Client: The site I'm looking at has a lone histidine at the end of a strand. It belongs to a minor tail protein, possibly just one domain, and the binder is a nanobody.

Target: MASIDYVAKHIKDPDAVLDYPLGWKDWLVPGDTIVNATATLAGGTAAIDQVEHTNDVVTVWLSGGVVGQKCEITVHIVTDQGREDDRTILVTVKQR

Starting nanobody: DVQLVESGGGLVQPGGSLRLSCAASGDILRIKAMGWYRQAPGKQRELVATIIRSGITNYADSVKGRFTISRDNAKNTVYLQMNSLRPEDTAVYYCNANVQIAPGTVQQYWGQGTLVTVSS

Predicted starting complex, target first:
């Protein structure tokens, strides 16, 4: 069975509105940059409020969720040179 | 689908002002956030300002205090008021929308861009 490779794991309080970065610096070829991003959340009731990016980092803003939930956020990027990739983070909702 | 049309770009002297507009059409009830990015020739695209559905705004440090993003919900239009313009602000400005295309999925949509040139 294939395992899920998370590029990062995070904790979120249900009342927080927080940003979570996913980086591609080591994957991008020189001179290439991110030009589009799509984010998909699976698991739980948290919501994606916004997706923004720099040349090599996508930031996903999350709100909501219920303590105990685990949310997988998968970001699909398209680059200026036409390359595409997916990276996934895990966000666990815990009281803080 | 969402369509975004920018307007308001042009040539302006340093210290001047411009107001950019971005009109959204199509499936606008699914828009969660709108904003502006810019790209100068030979440079990387950078985030300038965003406004989310609740009205919260965010700005790049390079434009704080000079640029203001606002929204007119009746016209489905987002504005960028750019004051105290500098030659470094010269760029193509792109409108961006974050649209919920499915439960749990948010996709970015882009306009065609409007050129702002700040030059004496």
């Amino acid at each position: 069975m294939a395992s899920i490779d998370y590029v990062a794991k995070h904790i979120k309080d249900p009342d927080a509105v927080l940003d979570y970065p996913l980086g591609w610096k080591d994957w991008l070829v020189p001179g290439d940059t991110i030009v589009n991003a799509t984010a998909t959340l699976a698991g739980g009731t948290a919501a994606i409020d916004q997706v923004e990016h720099t040349n090599d980092v996508v930031t996903v803003w999350l709100s909501g969720g219920v303590v105990g939930q685990k949310c997988e956020i998968t970001v699909h990027i398209v680059t200026d040179q036409g390359r595409e990739d997916d990276r996934t983070i895990l966000v666990t909702v815990k009281q803080r | 689908d969402v369509q975004l049309v920018e307007s308001g770009g042009g040539l302006v002297q340093p210290g001047g002002s411009l107001r950019l507009s971005c009109a959204a059409s199509g499936d606008i009830l699914r828009i969660k956030a709108m904003g502006w990015y810019r790209q100068a020739p030979g440079k990387q695209r950078e985030l300038v300002a965003t406004i989310i559905r609740s009205g919260i705004t965010n700005y790049a440090d390079s434009v704080k205090g000079r640029f203001t993003i606002s929204r007119d919900n009746a016209k489905n239009t987002v504005y960028l008021q750019m004051n105290s313009l500098r030659p470094e602000d010269t760029a193509v400005y792109y409108c961006n929308a974050n649209v919920q295309i499915a439960p749990g999925t948010v996709q970015q949509y882009w306009g065609q861009g409007t050129l702002v040139t700040v030059s004496s």

Consultant: That is target H53, numbering sequentially along each chain, not by an antibody scheme. The nanobody's CDR3 pairs backbones with target A37, A39 and L41, while CDR1, CDR2 and the framework meet the stretch from I48 to N55. All structures and binding outcomes here are computational estimates, with nothing measured. Each step is compared with the reference, the best design so far.

Client: The first step is I52V with Q107L. Binder I52 in CDR2 packs against target Q50, and Q107 in CDR3 against target T38.

Consultant: The calculation disfavors it, and no reliable pose emerges. Valine shortens one contact and leucine puts a hydrocarbon beside a polar threonine; either could be responsible.

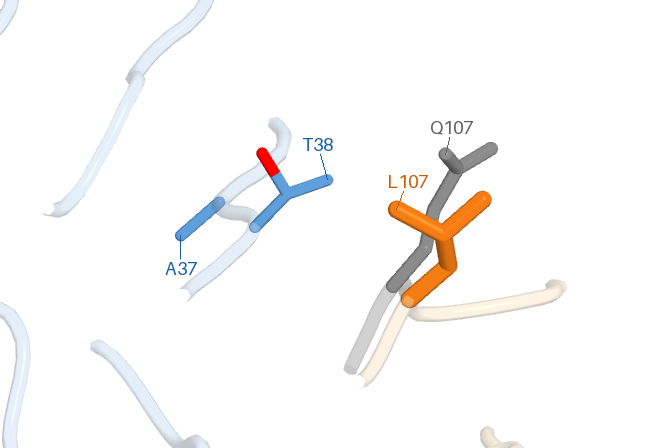
Q107L beside target A37 and T38, with the old side chain gray, the new one orange and target residues blue. Each close-up shows one of several predicted models, with close polar atoms joined by dashes; the description keeps to bonds found in a majority of the models.

Client: What about G104S and Q108S in CDR3? G104 pairs backbones with target L41. Q108 does so with A37, and also hydrogen-bonds to H53 and the backbones of A37 and V51.

Consultant: That ranks worse, with the binding mode uncertain. Serine probably lacks glutamine's reach, and position 104 may need glycine's flexibility.

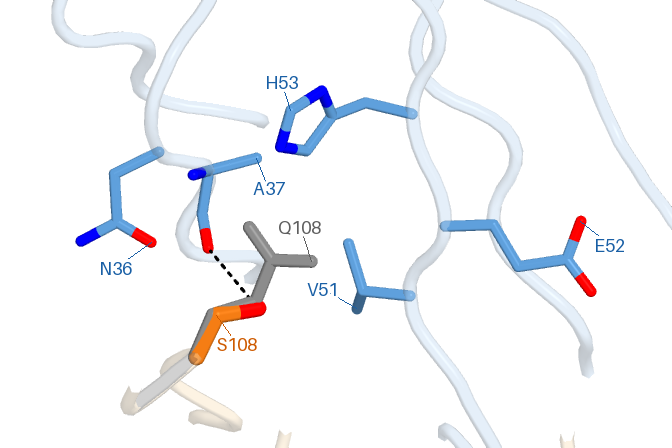
Q108S near target A37, V51 and H53.

Client: Next, T105L and Q108N? Binder T105 hydrogen-bonds to target T40, and Q108 links A37 to V51 and H53.

Consultant: Predicted affinity decreases sharply, and the model cannot place the nanobody reliably. Leucine has no hydroxyl for T40, and asparagine may hold its amide one carbon short.

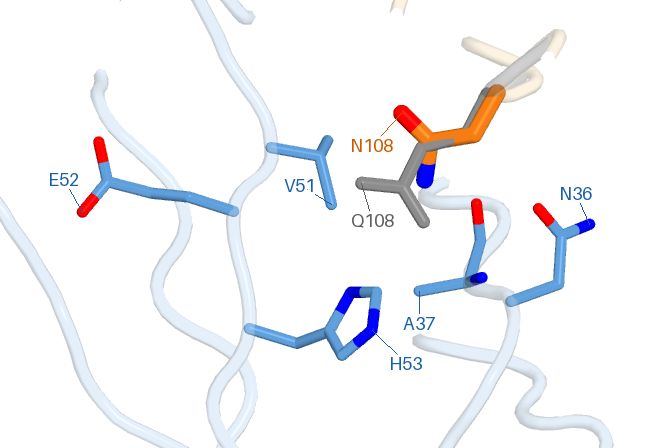
Q108N overlaid on the reference pose, near target A37, V51 and H53.

Client: And T105Y with Q108H, replacing those same hydrogen-bonding residues?

Consultant: The predicted effect is strongly negative, with no trustworthy pose. Both rings can hydrogen-bond, but their rigid shapes may not fit here.

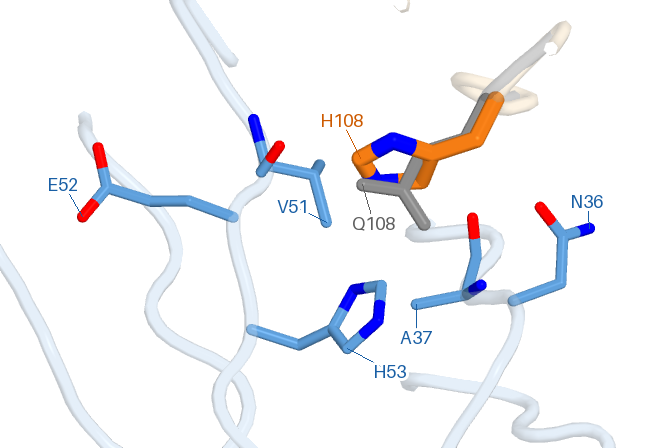
Q108H overlaid on the reference pose, near target A37, V51 and H53.

Client: Now K32R and T50I. K32 in CDR1 hydrogen-bonds to the backbone of target I48; T50 in CDR2 both bonds to and packs against target Q50.

Consultant: This pair ranks worse. Arginine only grazes I48 and D49, while isoleucine keeps the Q50 packing without the hydrogen bond. Losing polar contacts with nothing in return is the likely cost.

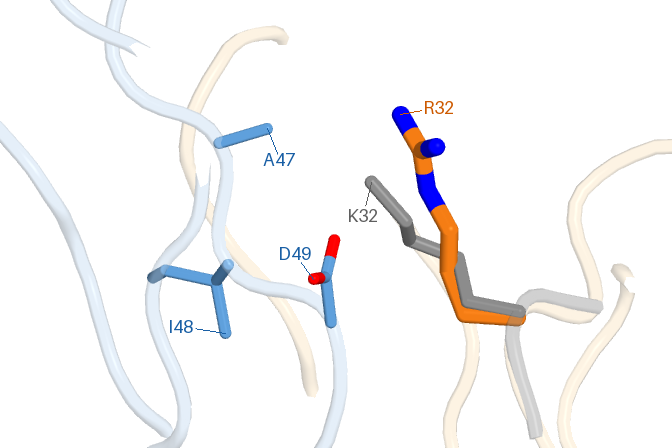
K32R beside target A47, I48 and D49.

Client: How about I52M with N98E? I52 rests on target Q50. N98 in CDR3 packs against Q50 and V51 and hydrogen-bonds to the V51 backbone.

Consultant: It is disfavored by the calculation, and the pose is unresolved. Glutamate adds length and charge and lacks asparagine's hydrogen-bond donor, though methionine may share the blame.

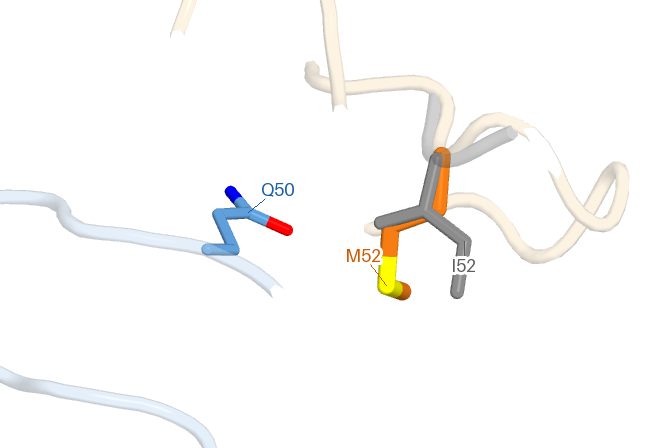
I52M overlaid on the reference pose, beside target Q50.

Client: Then N98D and Q108D, where both binder amides bond to the target V51 backbone?

Consultant: Predicted affinity falls steeply, leaving no dependable pose. Carboxylates cannot donate to backbone carbonyls, and target D49 and E52 may repel them.

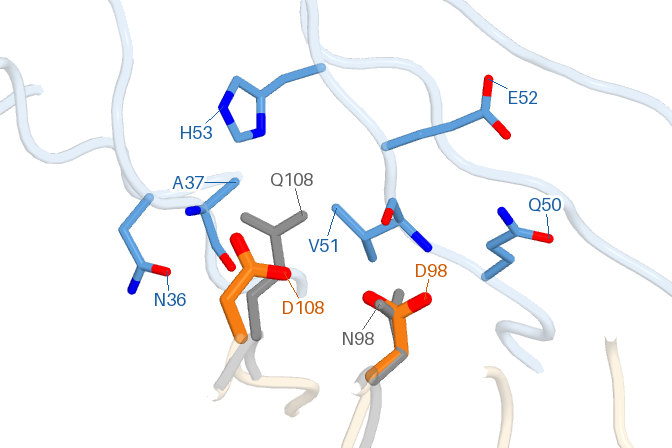
Q108D and N98D overlaid on the reference pose, near target A37, Q50, V51, E52 and H53.

Client: Suppose Q108D comes with T50H instead? T50 bonds to target Q50, and Q108 to A37, V51 and H53.

Consultant: That ranks far worse, without a settled complex. N98 is intact, which casts suspicion on the short, charged D108, but histidine could also crowd Q50.

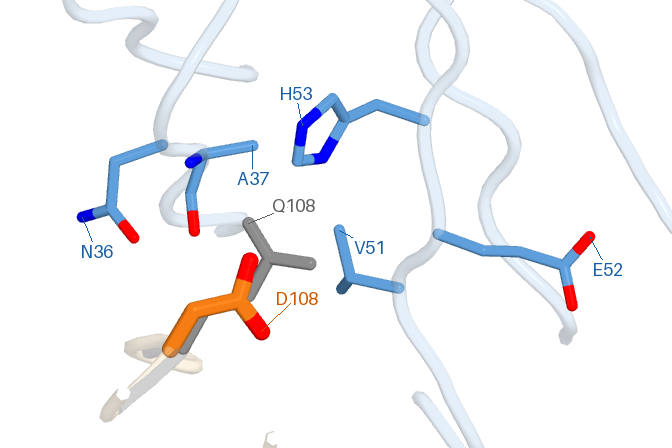
Q108D overlaid on the reference pose, near target A37, V51, E52 and H53.

Client: What of I52A with N98G? Both original residues touch target Q50, and N98 also holds V51.

Consultant: The calculation strongly disfavors them and gives no firm placement. Trimming both side chains presumably leaves too little against that strand.

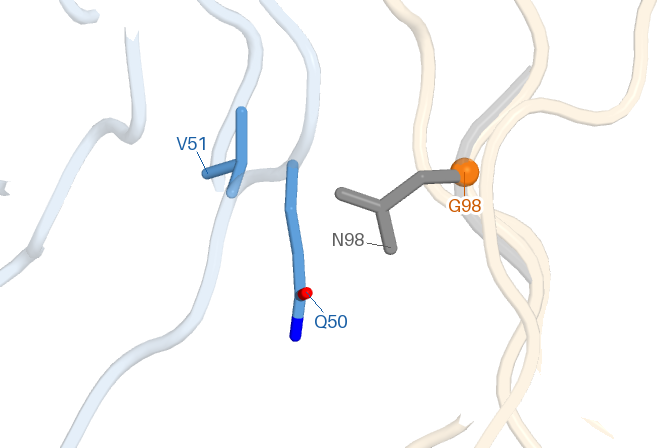
N98G overlaid on the reference pose, beside target Q50 and V51.

Client: Next are V106M and Q108L. Binder V106 pairs backbones with target A39 and packs on I48 and V51; Q108 bridges A37, V51 and H53.

Consultant: The predicted effect is very negative, and the pose is unreliable. Methionine may overfill valine's space, and leucine's branched end may fit poorly where the slender glutamine lies.

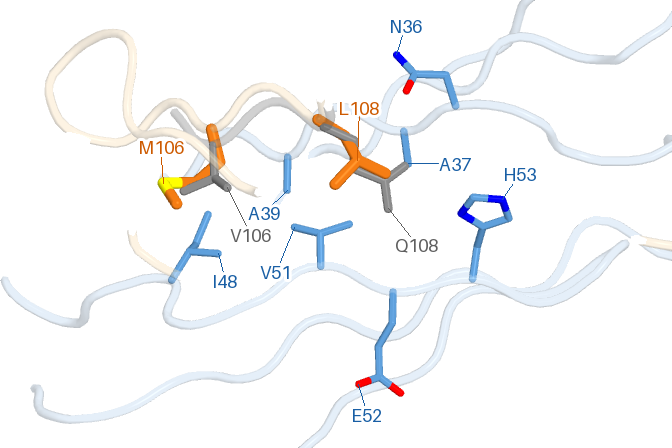
V106M and Q108L overlaid on the reference pose, among target A37, A39, I48, V51 and H53.

Client: And I52T with I56M in CDR2? I52 touches target Q50, while I56 has no consistent contact.

Consultant: Predicted affinity increases, so this becomes the reference. T52 still packs against Q50, and M56 reaches target W61. Flexible methionine suits an aromatic surface, a plausible source of the gain, although neither substitution is isolated.

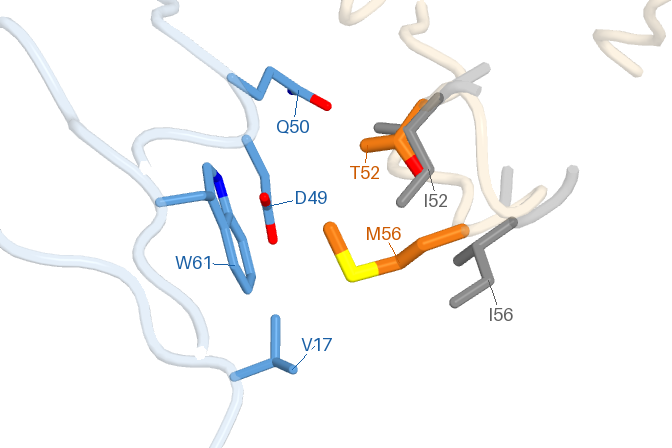
I52T and I56M near target V17, D49, Q50 and W61.

Client: From there, N98K and G104N? N98 engages target V51, and G104 the L41 backbone.

Consultant: The variant ranks much worse, with no convincing pose. Lysine may be too long for the space, and a side chain at 104 could disturb the backbone pairing.

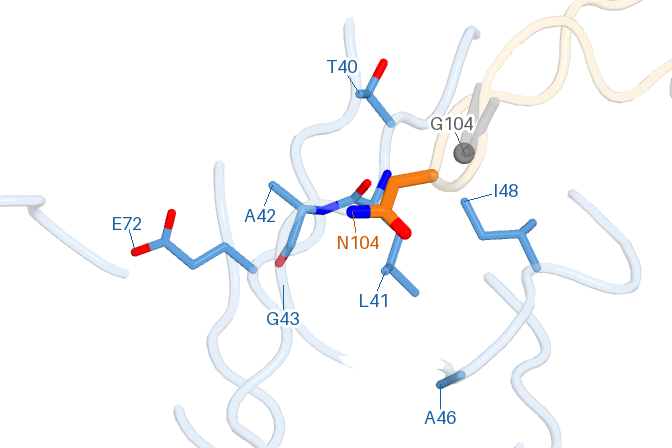
G104N overlaid on the reference pose, near target T40, L41, A42 and I48.

Client: What about T105E and V106A? T105 bonds to target T40; V106 pairs with A39 and covers I48 and V51.

Consultant: They are heavily disfavored by the calculation, and the placement is uncertain. Alanine would cover less of the hydrophobic patch, and both substitutions remove strand-favoring, beta-branched residues.

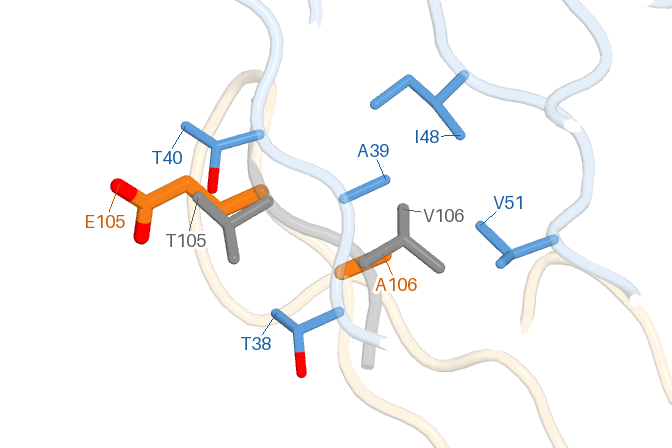
V106A and T105E overlaid on the reference pose, near target T38, T40, I48 and V51.

Client: And T105V with V106D, at those same contacts?

Consultant: Predicted affinity decreases greatly, again without a credible pose. Valine keeps threonine's shape but not its hydroxyl, and aspartate against I48 and V51 would likely bury a charge.

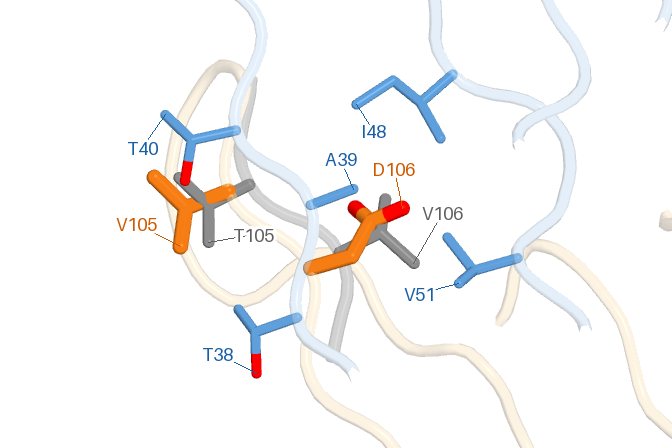
V106D and T105V overlaid on the reference pose, near target T38, T40, I48 and V51.

Client: Now N58M and N98W. N58 in CDR2 just brushes target W61, while N98 bonds to the V51 backbone.

Consultant: The predicted effect is markedly negative, and no clear pose forms. Tryptophan is probably too large at 98, and the part played by M58 is unknown.

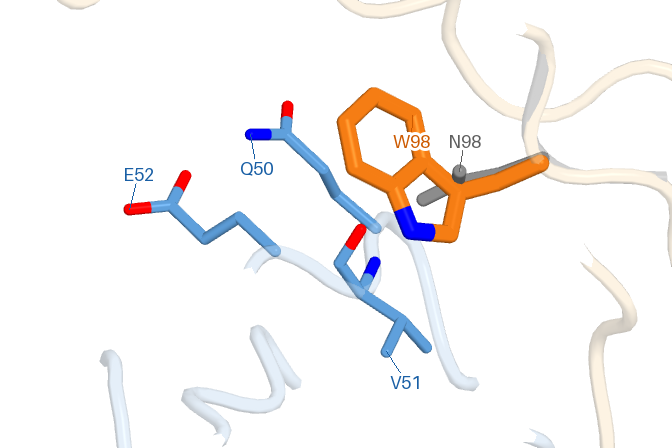
N98W overlaid on the reference pose, beside target Q50, V51 and E52.

Client: How about T52I with Q108M? T52 rests on target Q50. Q108 now packs against A37 and hydrogen-bonds to its backbone and to H53.

Consultant: The calculation favors this pair, making it the reference. The restored I52 still packs on Q50. M108 keeps the backbone pairing with A37, adds a backbone hydrogen bond to N36, and packs against A37, V51 and H53. Methionine is long and unbranched like glutamine, so reach and shape may matter more here than side-chain hydrogen bonds, though I52 could contribute too.

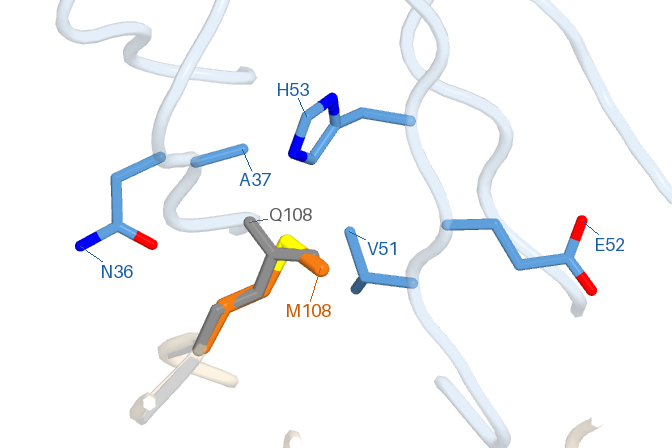
Q108M among target N36, A37, V51, E52 and H53.

Client: Then N98V and T105M? N98 bonds to and packs on target V51, and T105 bonds to T40.

Consultant: That ranks far worse, with the pose in doubt. Neither replacement can reproduce the original side-chain hydrogen bond, which may explain it.

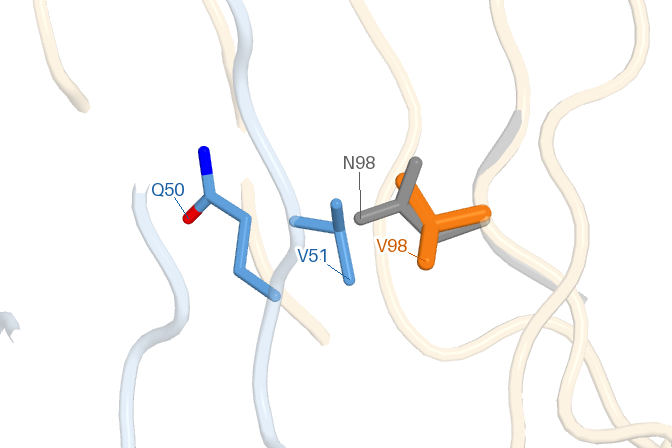
N98V overlaid on the reference pose, beside target Q50 and V51.

Client: And A33H with N98Y? A33 in CDR1 lightly touches target D49 and Q50, and N98 holds V51.

Consultant: A large decrease in affinity is predicted, with no dependable arrangement. Rings in place of small residues probably crowd the target strand.

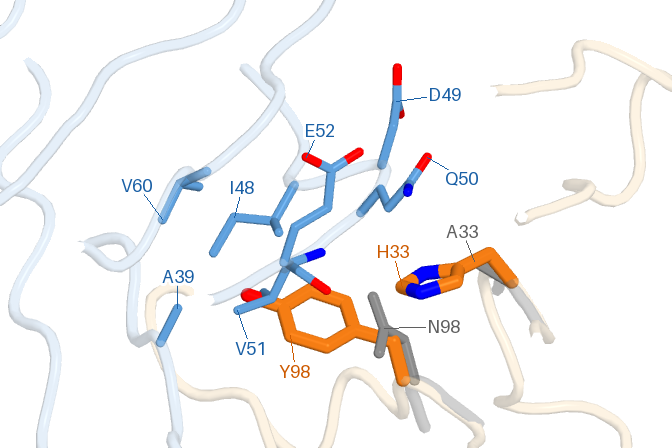
N98Y and A33H overlaid on the reference pose, near target I48, D49, Q50 and V51.

Client: What about K32I and Q107D? K32 bonds to the target I48 backbone and packs against D49; Q107 lies against T38.

Consultant: The predicted effect is positive, and both carry forward. I32 keeps the D49 packing but loses the hydrogen bond. D107 still packs on T38 and now hydrogen-bonds to both N36 and T38. A short acceptor seems to suit those polar neighbors, but the two substitutions cannot be credited separately.

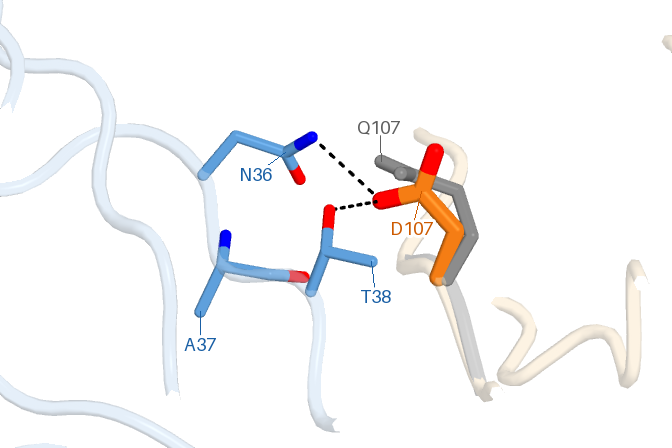
Q107D beside target N36, A37 and T38.

Client: Which design comes out best overall?

Consultant: That last one, which combines K32I, I56M, Q107D and Q108M. It ranks far better than the start and has a confidently predicted interface, although M56 no longer shows a steady contact with W61.

Final nanobody: DVQLVESGGGLVQPGGSLRLSCAASGDILRIIAMGWYRQAPGKQRELVATIIRSGMTNYADSVKGRFTISRDNAKNTVYLQMNSLRPEDTAVYYCNANVQIAPGTVDMYWGQGTLVTVSS

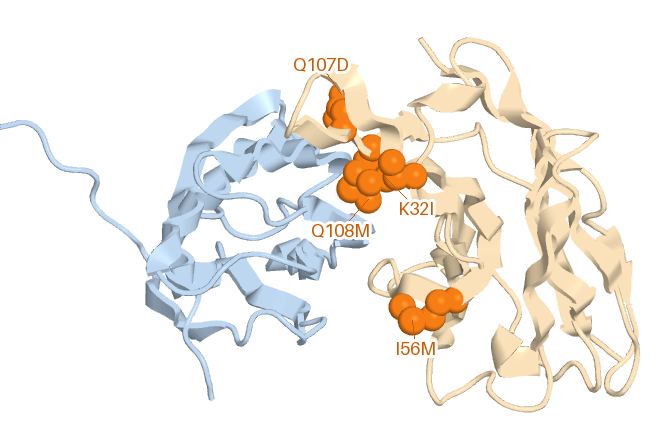
The whole final complex, with the target pale blue, the binder pale orange and side chains that differ from the start as orange spheres.

Client: So what does this target want from a binder?

Consultant: The predictions favor a CDR3 running alongside target A37 to L41. That means glycine at binder 104, threonine at 105 for T40, and valine at 106 against I48 and V51. They favor aspartate at 107 for N36 and T38, and a long, unbranched methionine at 108 over A37, V51 and H53.

Along the other strand, they favor keeping binder N98 for the V51 backbone, with a small A33, a hydrogen-bonding T50 and isoleucine or threonine at 52 around target Q50. Isoleucine serves at 32 against D49. Framework Y37, Q44, R45, L47 and W110 complete the interface around target N36, E52, H53 and N55, but are never varied.

The predictions argue against replacing N98 or disturbing 104 to 106, and against short, branched or ring-shaped side chains at 108. Every step changes two residues, so these preferences are inferences from pairs.